User: What surface does this nanobody cover on its target, a bacterial DUF4258 domain-containing protein?

Target: MRRWIVQDRHGNEIYLTEERWQHIQRRHDELEGRLDDLLDTLRHGLRTQEALEPQKYRYRRAYKDLQYGFNHIVVVVIFRYDETGAPNNFAITAWGAYIHSKE

Starting nanobody: EVQLQASGGGLVQAGGSLRLSCAASGRTSRIQLMAWFRQAPGKEREFVTAIPWSGDNTSYTDSVKGRFTISRDNAKNTVYLEMNSLKPEDTAVYYCATVLDPYDDSSGYDPPGFYWGQGTQVTVSS

Here is the predicted structure of the unmutated complex.
Amino acid sequence: MRRWIVQDRHGNEIYLTEERWQHIQRRHDELEGRLDDLLDTLRHGLRTQEALEPQKYRYRRAYKDLQYGFNHIVVVVIFRYDETGAPNNFAITAWGAYIHSKE
Amino acid sequence: EVQLQASGGGLVQAGGSLRLSCAASGRTSRIQLMAWFRQAPGKEREFVTAIPWSGDNTSYTDSVKGRFTISRDNAKNTVYLEMNSLKPEDTAVYYCATVLDPYDDSSGYDPPGFYWGQGTQVTVSS
């Protein structure tokens, strides 16, 4: 089964499966053809922890020319461990977002 | 959830104008962006225009730039589409749509994409 593996700015290994990528494209057509940008968001994006689900993190990064006037990609990653105690961190979903930045 | 009520469609001669409205109700505090799409007979639904709920970065499909203007009234949770210089090819069902911030998705899966309202028919006669 095809998957993509990247390392974020903190040294965490994160993977995206083919199944999740197809799901993302089906649901969020603003990301069609933008796999490289999704992976770049994981590599270089700002990571923040979800307030209500501490194992979930959002990665975000700004991009130009997204459809609908979106200006960022947001990727959600679940940080977990497998039964041997090894890290098992995976991208679950992504979408285009409008985030208003102040100077 | 959020509910969207579109109105203002009708029949107009080429060169004429129409103003569509879309009022949002329900859980509107999470609205991130409001948009208009349209679907002409025999065609797929296509993007027309969008406006973020805060900030000024509006977006338009090329075929409507300079003729259509999107605006919002946040106090009324309403967006408007001013359509000028209408052409027969603008004939379509127009749909209002929104994107919500998926702040609290306890399922761990992706949020819905666009939430859709009912369509309003716009017919432009030659």

Advisor: A patch of helices, strands and loops that mixes aromatic and charged side chains. All structures and binding outcomes here are predictions from a modeled interface, not measurements. Numbering is sequential along each chain, not an antibody scheme. Each mutant is compared with the baseline, the best design so far.

User: Is Gln32→Asn, in CDR1, expected to increase affinity?

Advisor: Yes, an increase is expected. The starting nanobody has no reliable placement, whereas Asn32 lies against target Tyr98 and hydrogen-bonds to its backbone. The shorter amide probably suits that distance. This becomes the baseline.

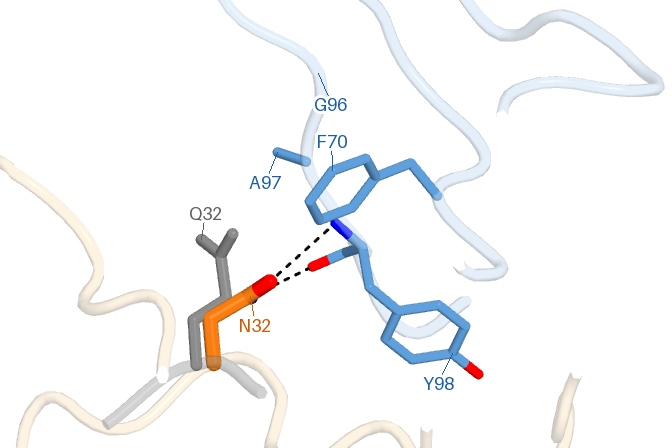
Gln32→Asn near target Phe70 and Tyr98, with the old side chain gray, the new one orange and target residues blue. These views use one predicted model apiece and draw its polar contacts as dashes; a bond that most other predictions lack is treated as absent in the text.

User: Does Ser54→Ile + Asn57→Gln, in CDR2, leave the target bound more firmly?

Advisor: Yes, more firmly, by prediction. Ile54 offers target His100 more nonpolar surface than serine does. Gln57 stays against target Tyr98 but loses asparagine's hydrogen bond to the target's Gly69 backbone, while binder Phe114 gains contact with target Phe70. Better packing may outweigh the lost bond, though neither substitution can be credited alone. Both carry forward.

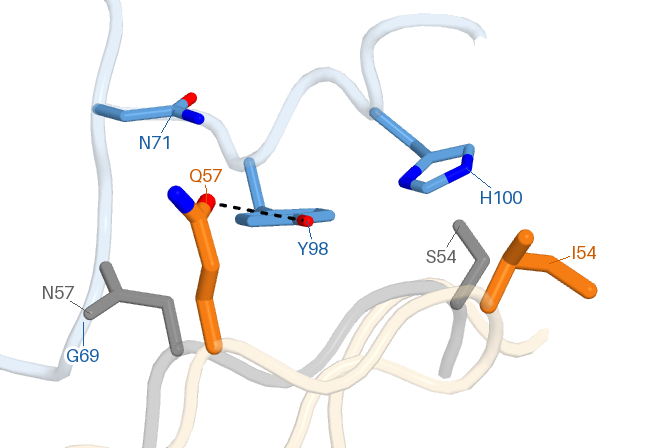
Ser54→Ile + Asn57→Gln near target Gly69, Tyr98 and His100.

User: Does Ser106→Gly, in CDR3, make it a weaker binder?

Advisor: Not weaker, just equivalent in the model. Serine only grazes target Glu53, and glycine has no lasting contact, so little seems at stake. Binder Tyr109 picks up target Ile92, but the baseline stays.

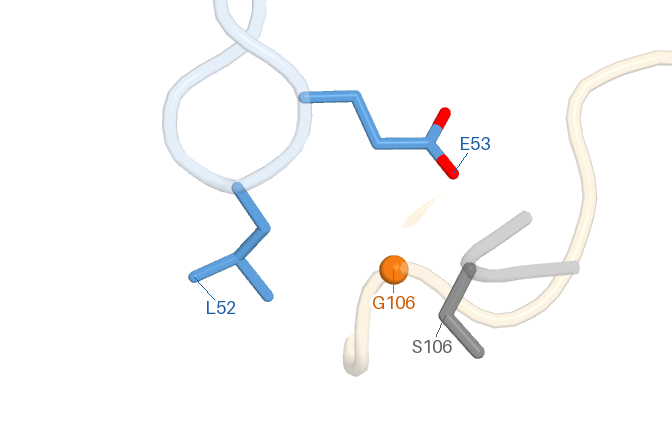
Ser106→Gly near target Leu52 and Glu53.

User: Is Pro111→Arg, also in CDR3, an improvement or a regression?

Advisor: Neither; it is predicted to perform on par. Arginine keeps proline's contact with target Trp95 and adds packing against His28, a salt bridge with Glu30 and a hydrogen bond to the Gly96 backbone. However, binder Asp110 loses its backbone hydrogen bond to target Arg27, which may offset the gains. Proline stays.

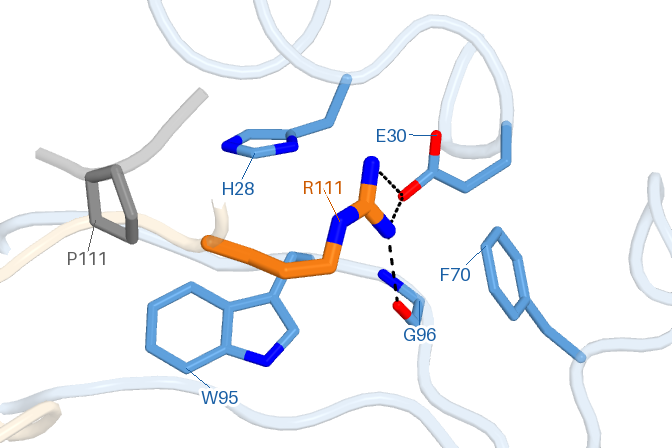
Pro111→Arg near target His28, Glu30, Trp95 and Gly96.

User: Is Tyr109→Gln, in the same loop, expected to raise affinity?

Advisor: No change is expected. Neither side chain touches the target consistently, so the ring appears dispensable. The baseline holds.

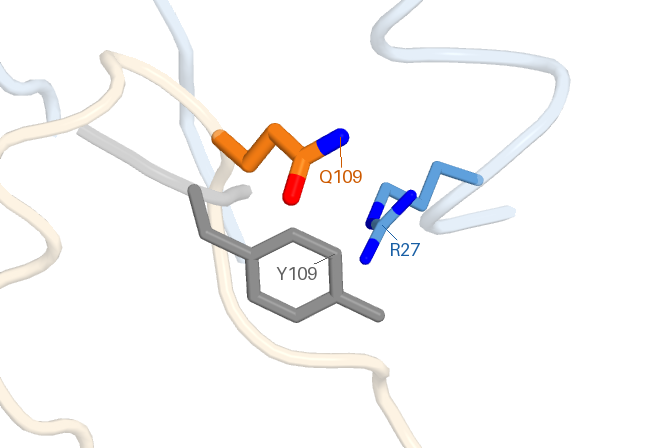
Tyr109→Gln near target Arg27.

User: Does Asn32→Gln + Ile54→Ser + Pro102→Gly give a firmer hold?

Advisor: No, a far looser one is predicted, and the nanobody can no longer be placed reliably. These substitutions remove Asn32's bond to target Tyr98, Ile54's contact with target His100, and a CDR3 proline that rests on target Trp95 and bonds through its backbone to Arg58. Gln32 is a suspect, since the starting design shares it and the placement problem, but the effects are not separated. All are dropped.

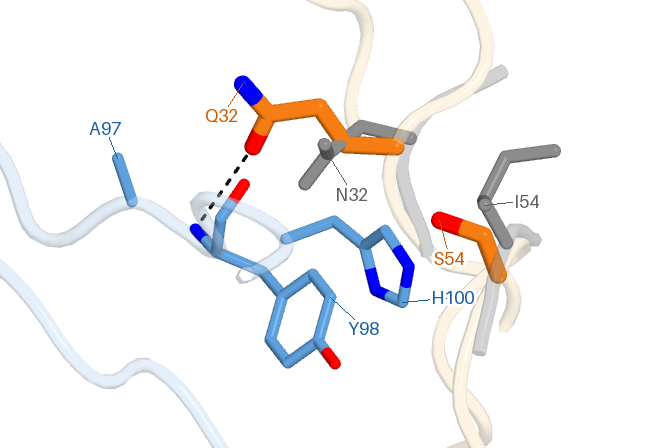
The Asn32→Gln + Ile54→Ser part of this mutant near target Ala97, Tyr98 and His100.

User: Does Pro112→Glu, in CDR3, weaken binding?

Advisor: No, predicted binding is equivalent. Proline skims target Arg27 and His28, while glutamate forms a salt bridge with Arg27, and binder Tyr109 meets target Lys56. The charge pair may barely repay the cost of shedding water. It is not kept.

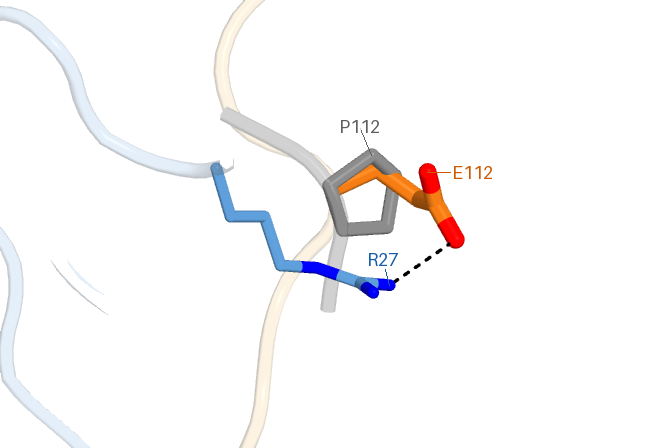
Pro112→Glu near target Arg27.

User: Is Leu33→Tyr, in CDR1, a step forward or back?

Advisor: A large step back, by prediction. Leucine nestles against target Phe70, and with tyrosine no dependable binding arrangement emerges. The longer, rigid side chain probably does not fit. Leucine stays.

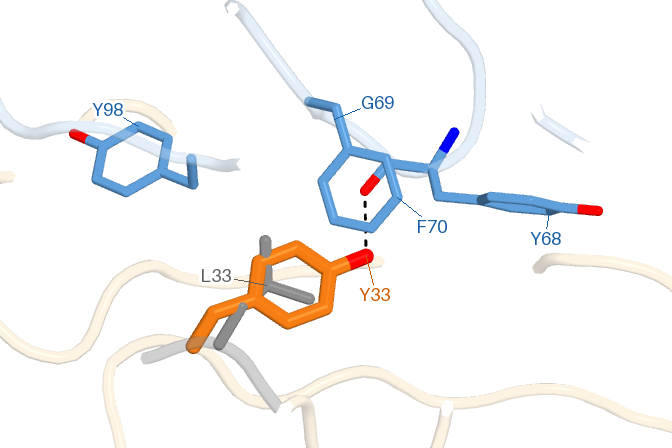
Leu33→Tyr near target Tyr68, Phe70 and Tyr98.

User: Should Phe114→Tyr, in CDR3, increase affinity?

Advisor: No; a decrease is expected. Both rings lie against target Tyr68 and Phe70, and the hydroxyl adds a hydrogen bond to the Tyr68 backbone. Binder Leu33 and Ile54 gain contacts with target Tyr98, but binder Gln57 loses Tyr98 and binder Pro102 loses target Trp95. Accommodating the hydroxyl may shift the interface, so phenylalanine remains.

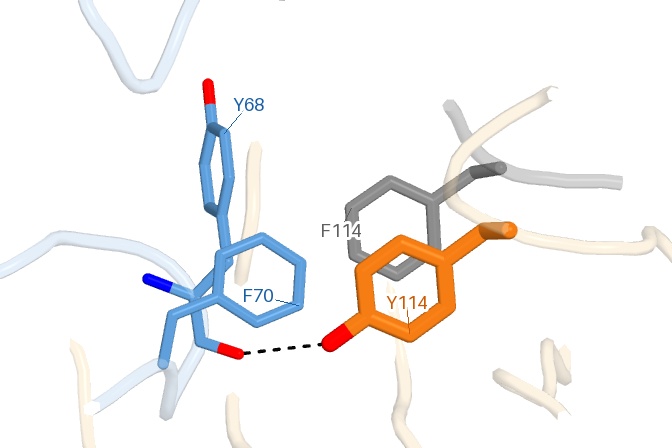
Phe114→Tyr near target Tyr68 and Phe70.

User: Is the target held more firmly with Tyr103→Trp + Pro111→Arg, both in CDR3?

Advisor: No, just as firmly in the model. Trp103 keeps tyrosine's contact with target Arg58 and reaches Ile99. Arg111 repeats its earlier contacts and also hydrogen-bonds to target His28, and binder Ile54's backbone bonds to target Tyr98. Binder Asp110 again loses its backbone bond to target Arg27, perhaps cancelling the benefit. Neither substitution is adopted.

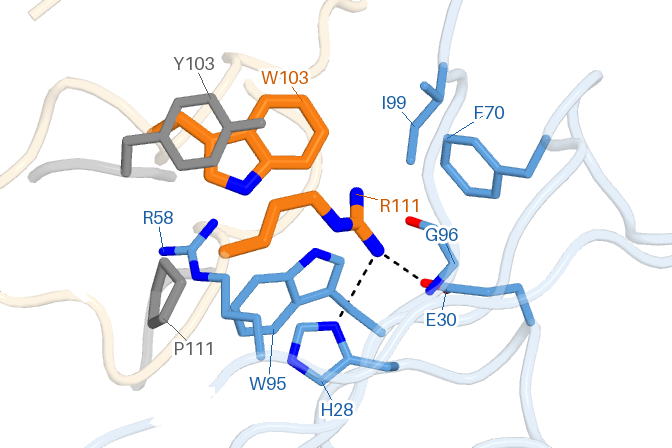
Tyr103→Trp + Pro111→Arg near target Glu30, Arg58, Trp95 and Ile99.

User: Does Tyr109→Gln + Asp110→Glu + Pro111→Arg make a weaker binder?

Advisor: Not weaker; it is predicted to be stronger. Asp110 engages target His23, Arg27, His28 and Thr93. Glu110 keeps the hydrogen bonds to His28 and Thr93 and reaches Trp95, though it gives up His23 and Arg27 in this model. Arg111 pairs with target Glu30, bonds to the Gly96 backbone and lies against His28, Phe70 and Trp95. Gln109 brushes target Arg58 and Trp95, and binder Ile54's backbone bonds to target Tyr98.

Gln109 and Arg111 are each neutral alone, so the longer acid may suit the neighboring arginine, but Glu110 is not tested by itself. All three join the baseline.

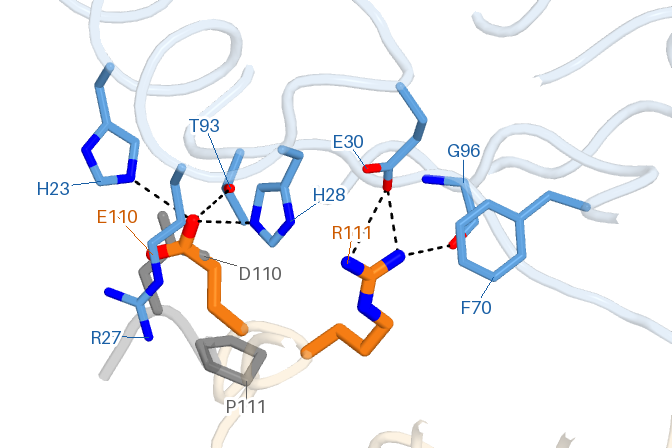
The Asp110→Glu + Pro111→Arg part of this mutant near target His23, Arg27, His28, Glu30 and Thr93.

User: On this baseline, is Ser106→Gly an improvement or a regression?

Advisor: A predicted improvement. Serine now rests against target Ala51 and Leu52, and glycine replaces that packing with backbone-to-backbone hydrogen bonds to both. Losing the side chain probably lets the chains draw together. The same substitution is neutral on the earlier baseline, so its value appears to depend on how CDR3 sits. Gly106 is kept.

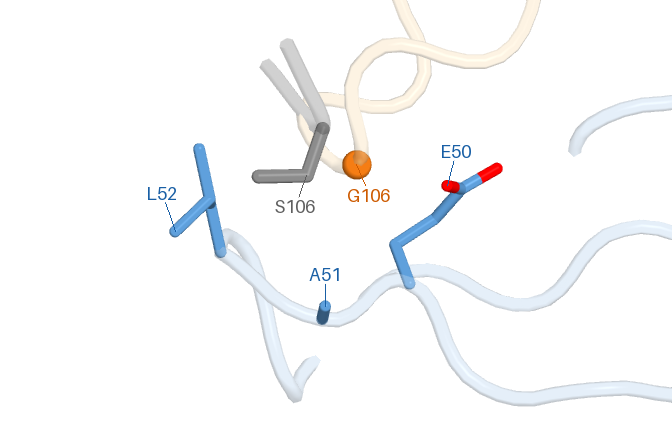
Ser106→Gly near target Glu50, Ala51 and Leu52.

User: Is Gln57→Ser + Ser107→Gly + Gln109→Tyr expected to increase affinity?

Advisor: No; a decrease is expected. Ser57 only grazes target Tyr98, where glutamine makes fuller contact. Gly107 loses serine's backbone bond to target Lys56 and merely skims Glu53, while position 109 stays marginal. Binder Arg111 gains target Phe70, but binder Gly106 loses its bonds to target Ala51 and Leu52. Adjacent glycines may make the loop too flexible, though no single cause is isolated. The baseline stands.

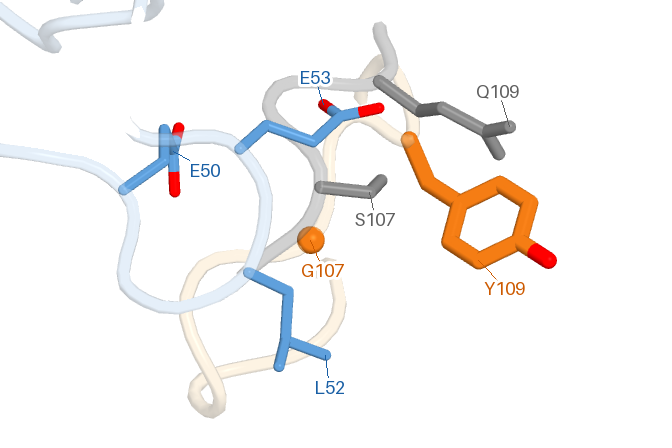
The Ser107→Gly + Gln109→Tyr part of this mutant near target Glu50, Leu52 and Glu53.

User: Does Asn32→Tyr bind the target more firmly?

Advisor: No, far less firmly, by prediction. The ring lies against target Ala97 and Tyr98 but loses the hydrogen bond to the Tyr98 backbone, and binder Phe114 parts from target Phe70. With glutamine also faring poorly, this site seems to need a short polar side chain. Asn32 stays.

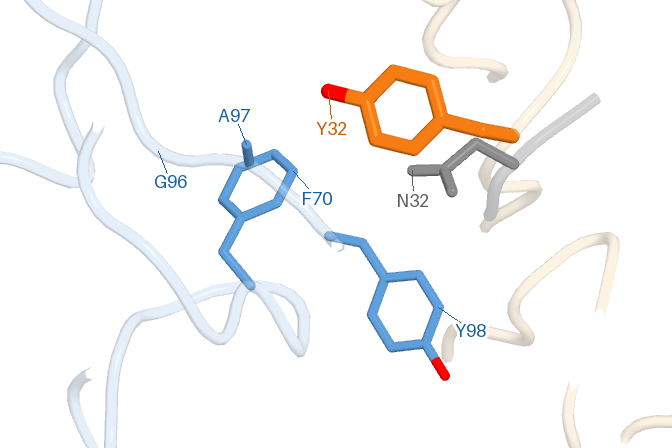
Asn32→Tyr near target Phe70, Ala97 and Tyr98.

User: Does Gly108→Val, in CDR3, weaken binding?

Advisor: No, it is modeled as equivalent. Glycine lightly touches target Glu50, Lys56, Arg58 and Val76. Valine sits more fully against Glu50, Lys56 and Val76, and its backbone bonds to target Glu53. The contacts do not explain why this brings no gain. Glycine remains.

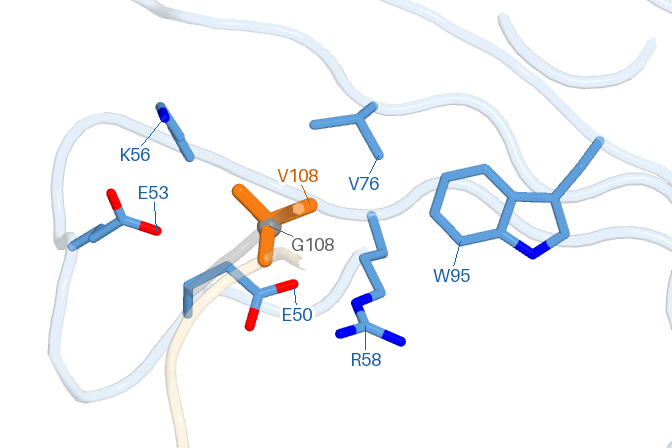
Gly108→Val near target Glu50, Glu53, Lys56 and Val76.

User: Is Pro112→Leu better or worse?

Advisor: Neither; the prediction is on par. Proline has no persistent contact in this baseline, and leucine just brushes target Arg27. As with glutamate, the position looks tolerant, and the baseline is unchanged.

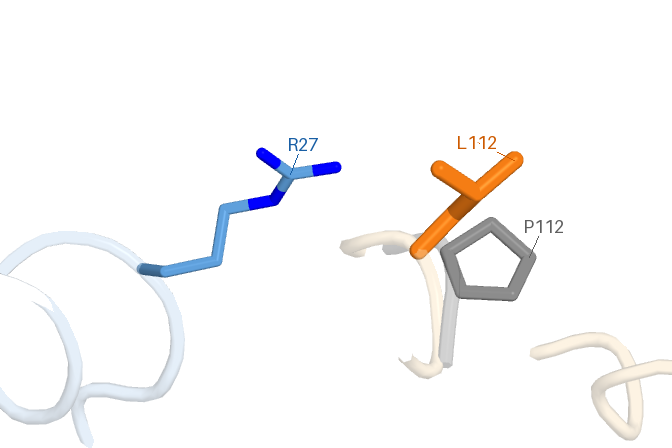
Pro112→Leu near target Arg27.

User: Should Asp104→Ser, in CDR3, raise affinity?

Advisor: No change is expected. Neither residue holds onto the target, so the charge seems unimportant. Binder Asp105 gains contact with target Leu52, but the mutant is not adopted.

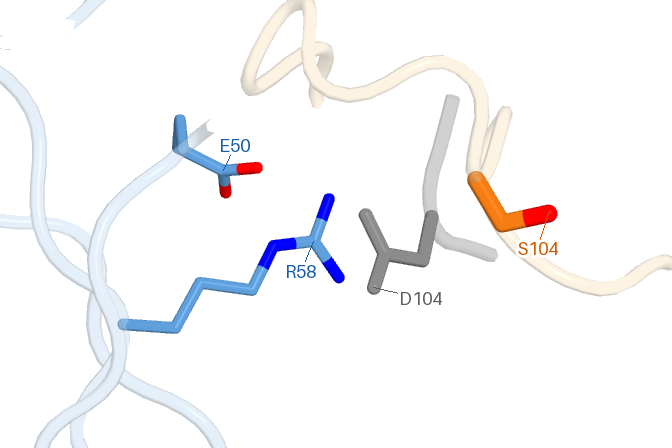
Asp104→Ser near target Glu50 and Arg58.

User: Does Ser59→Ile + Glu110→Met, in CDR2 and CDR3, give a firmer hold?

Advisor: No, a far weaker one is predicted. In the current baseline, Glu110 hydrogen-bonds to target His23 and Thr93, forms a salt bridge with Arg27 and lies against His28 and Trp95. Methionine keeps none of this, and binder Gly106 loses its bond to target Ala51. Ile59 rests on target Gly69, where serine only skims Tyr68 and Gly69. Losing the acid is the likelier cause, although the substitutions are not tested apart. Neither is kept.

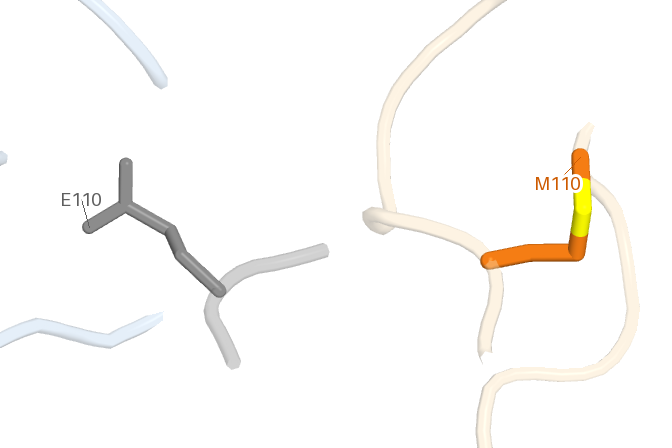
Glu110→Met, with the old binder laid onto the new pose and no target residue close enough to be drawn.

User: Which design is best overall, and what does this target want?

Advisor: The best carries Gln32→Asn + Ser54→Ile + Asn57→Gln + Ser106→Gly + Tyr109→Gln + Asp110→Glu + Pro111→Arg. It is predicted to bind far better than the start, with moderate confidence in its interface.

Final nanobody: EVQLQASGGGLVQAGGSLRLSCAASGRTSRINLMAWFRQAPGKEREFVTAIPWIGDQTSYTDSVKGRFTISRDNAKNTVYLEMNSLKPEDTAVYYCATVLDPYDDGSGQERPGFYWGQGTQVTVSS

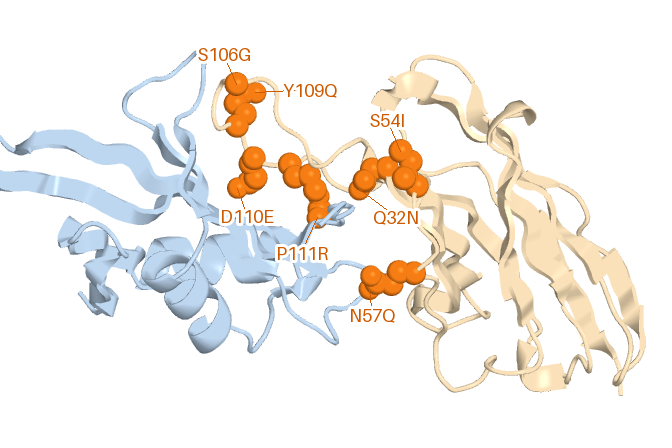
The whole final complex, with the target pale blue, the binder pale orange and side chains that differ from the start as orange spheres.

The predictions favor close-fitting nonpolar side chains at target Tyr68 and Phe70: binder Leu33, Val99 and Phe114, with framework Phe37 and Phe47. At target Tyr98 and His100, they favor the short amide of binder Asn32, supported by Pro52, Ile54 and Gln57.

In CDR3, they favor an acid at 110 facing target His23, Arg27 and Thr93, with glutamate there accompanied by Arg111 reaching target Glu30 and Trp95. In that setting, binder Gly106 and Ser107 make backbone bonds along target Ala51, Leu52 and Lys56. The substitutions tried at binder positions 104, 108, 109 and 112 change little alone.

The predictions argue against larger side chains at binder positions 32 and 33, a hydroxyl on Phe114 and, less certainly, removing the acid at 110 or placing another glycine at 107.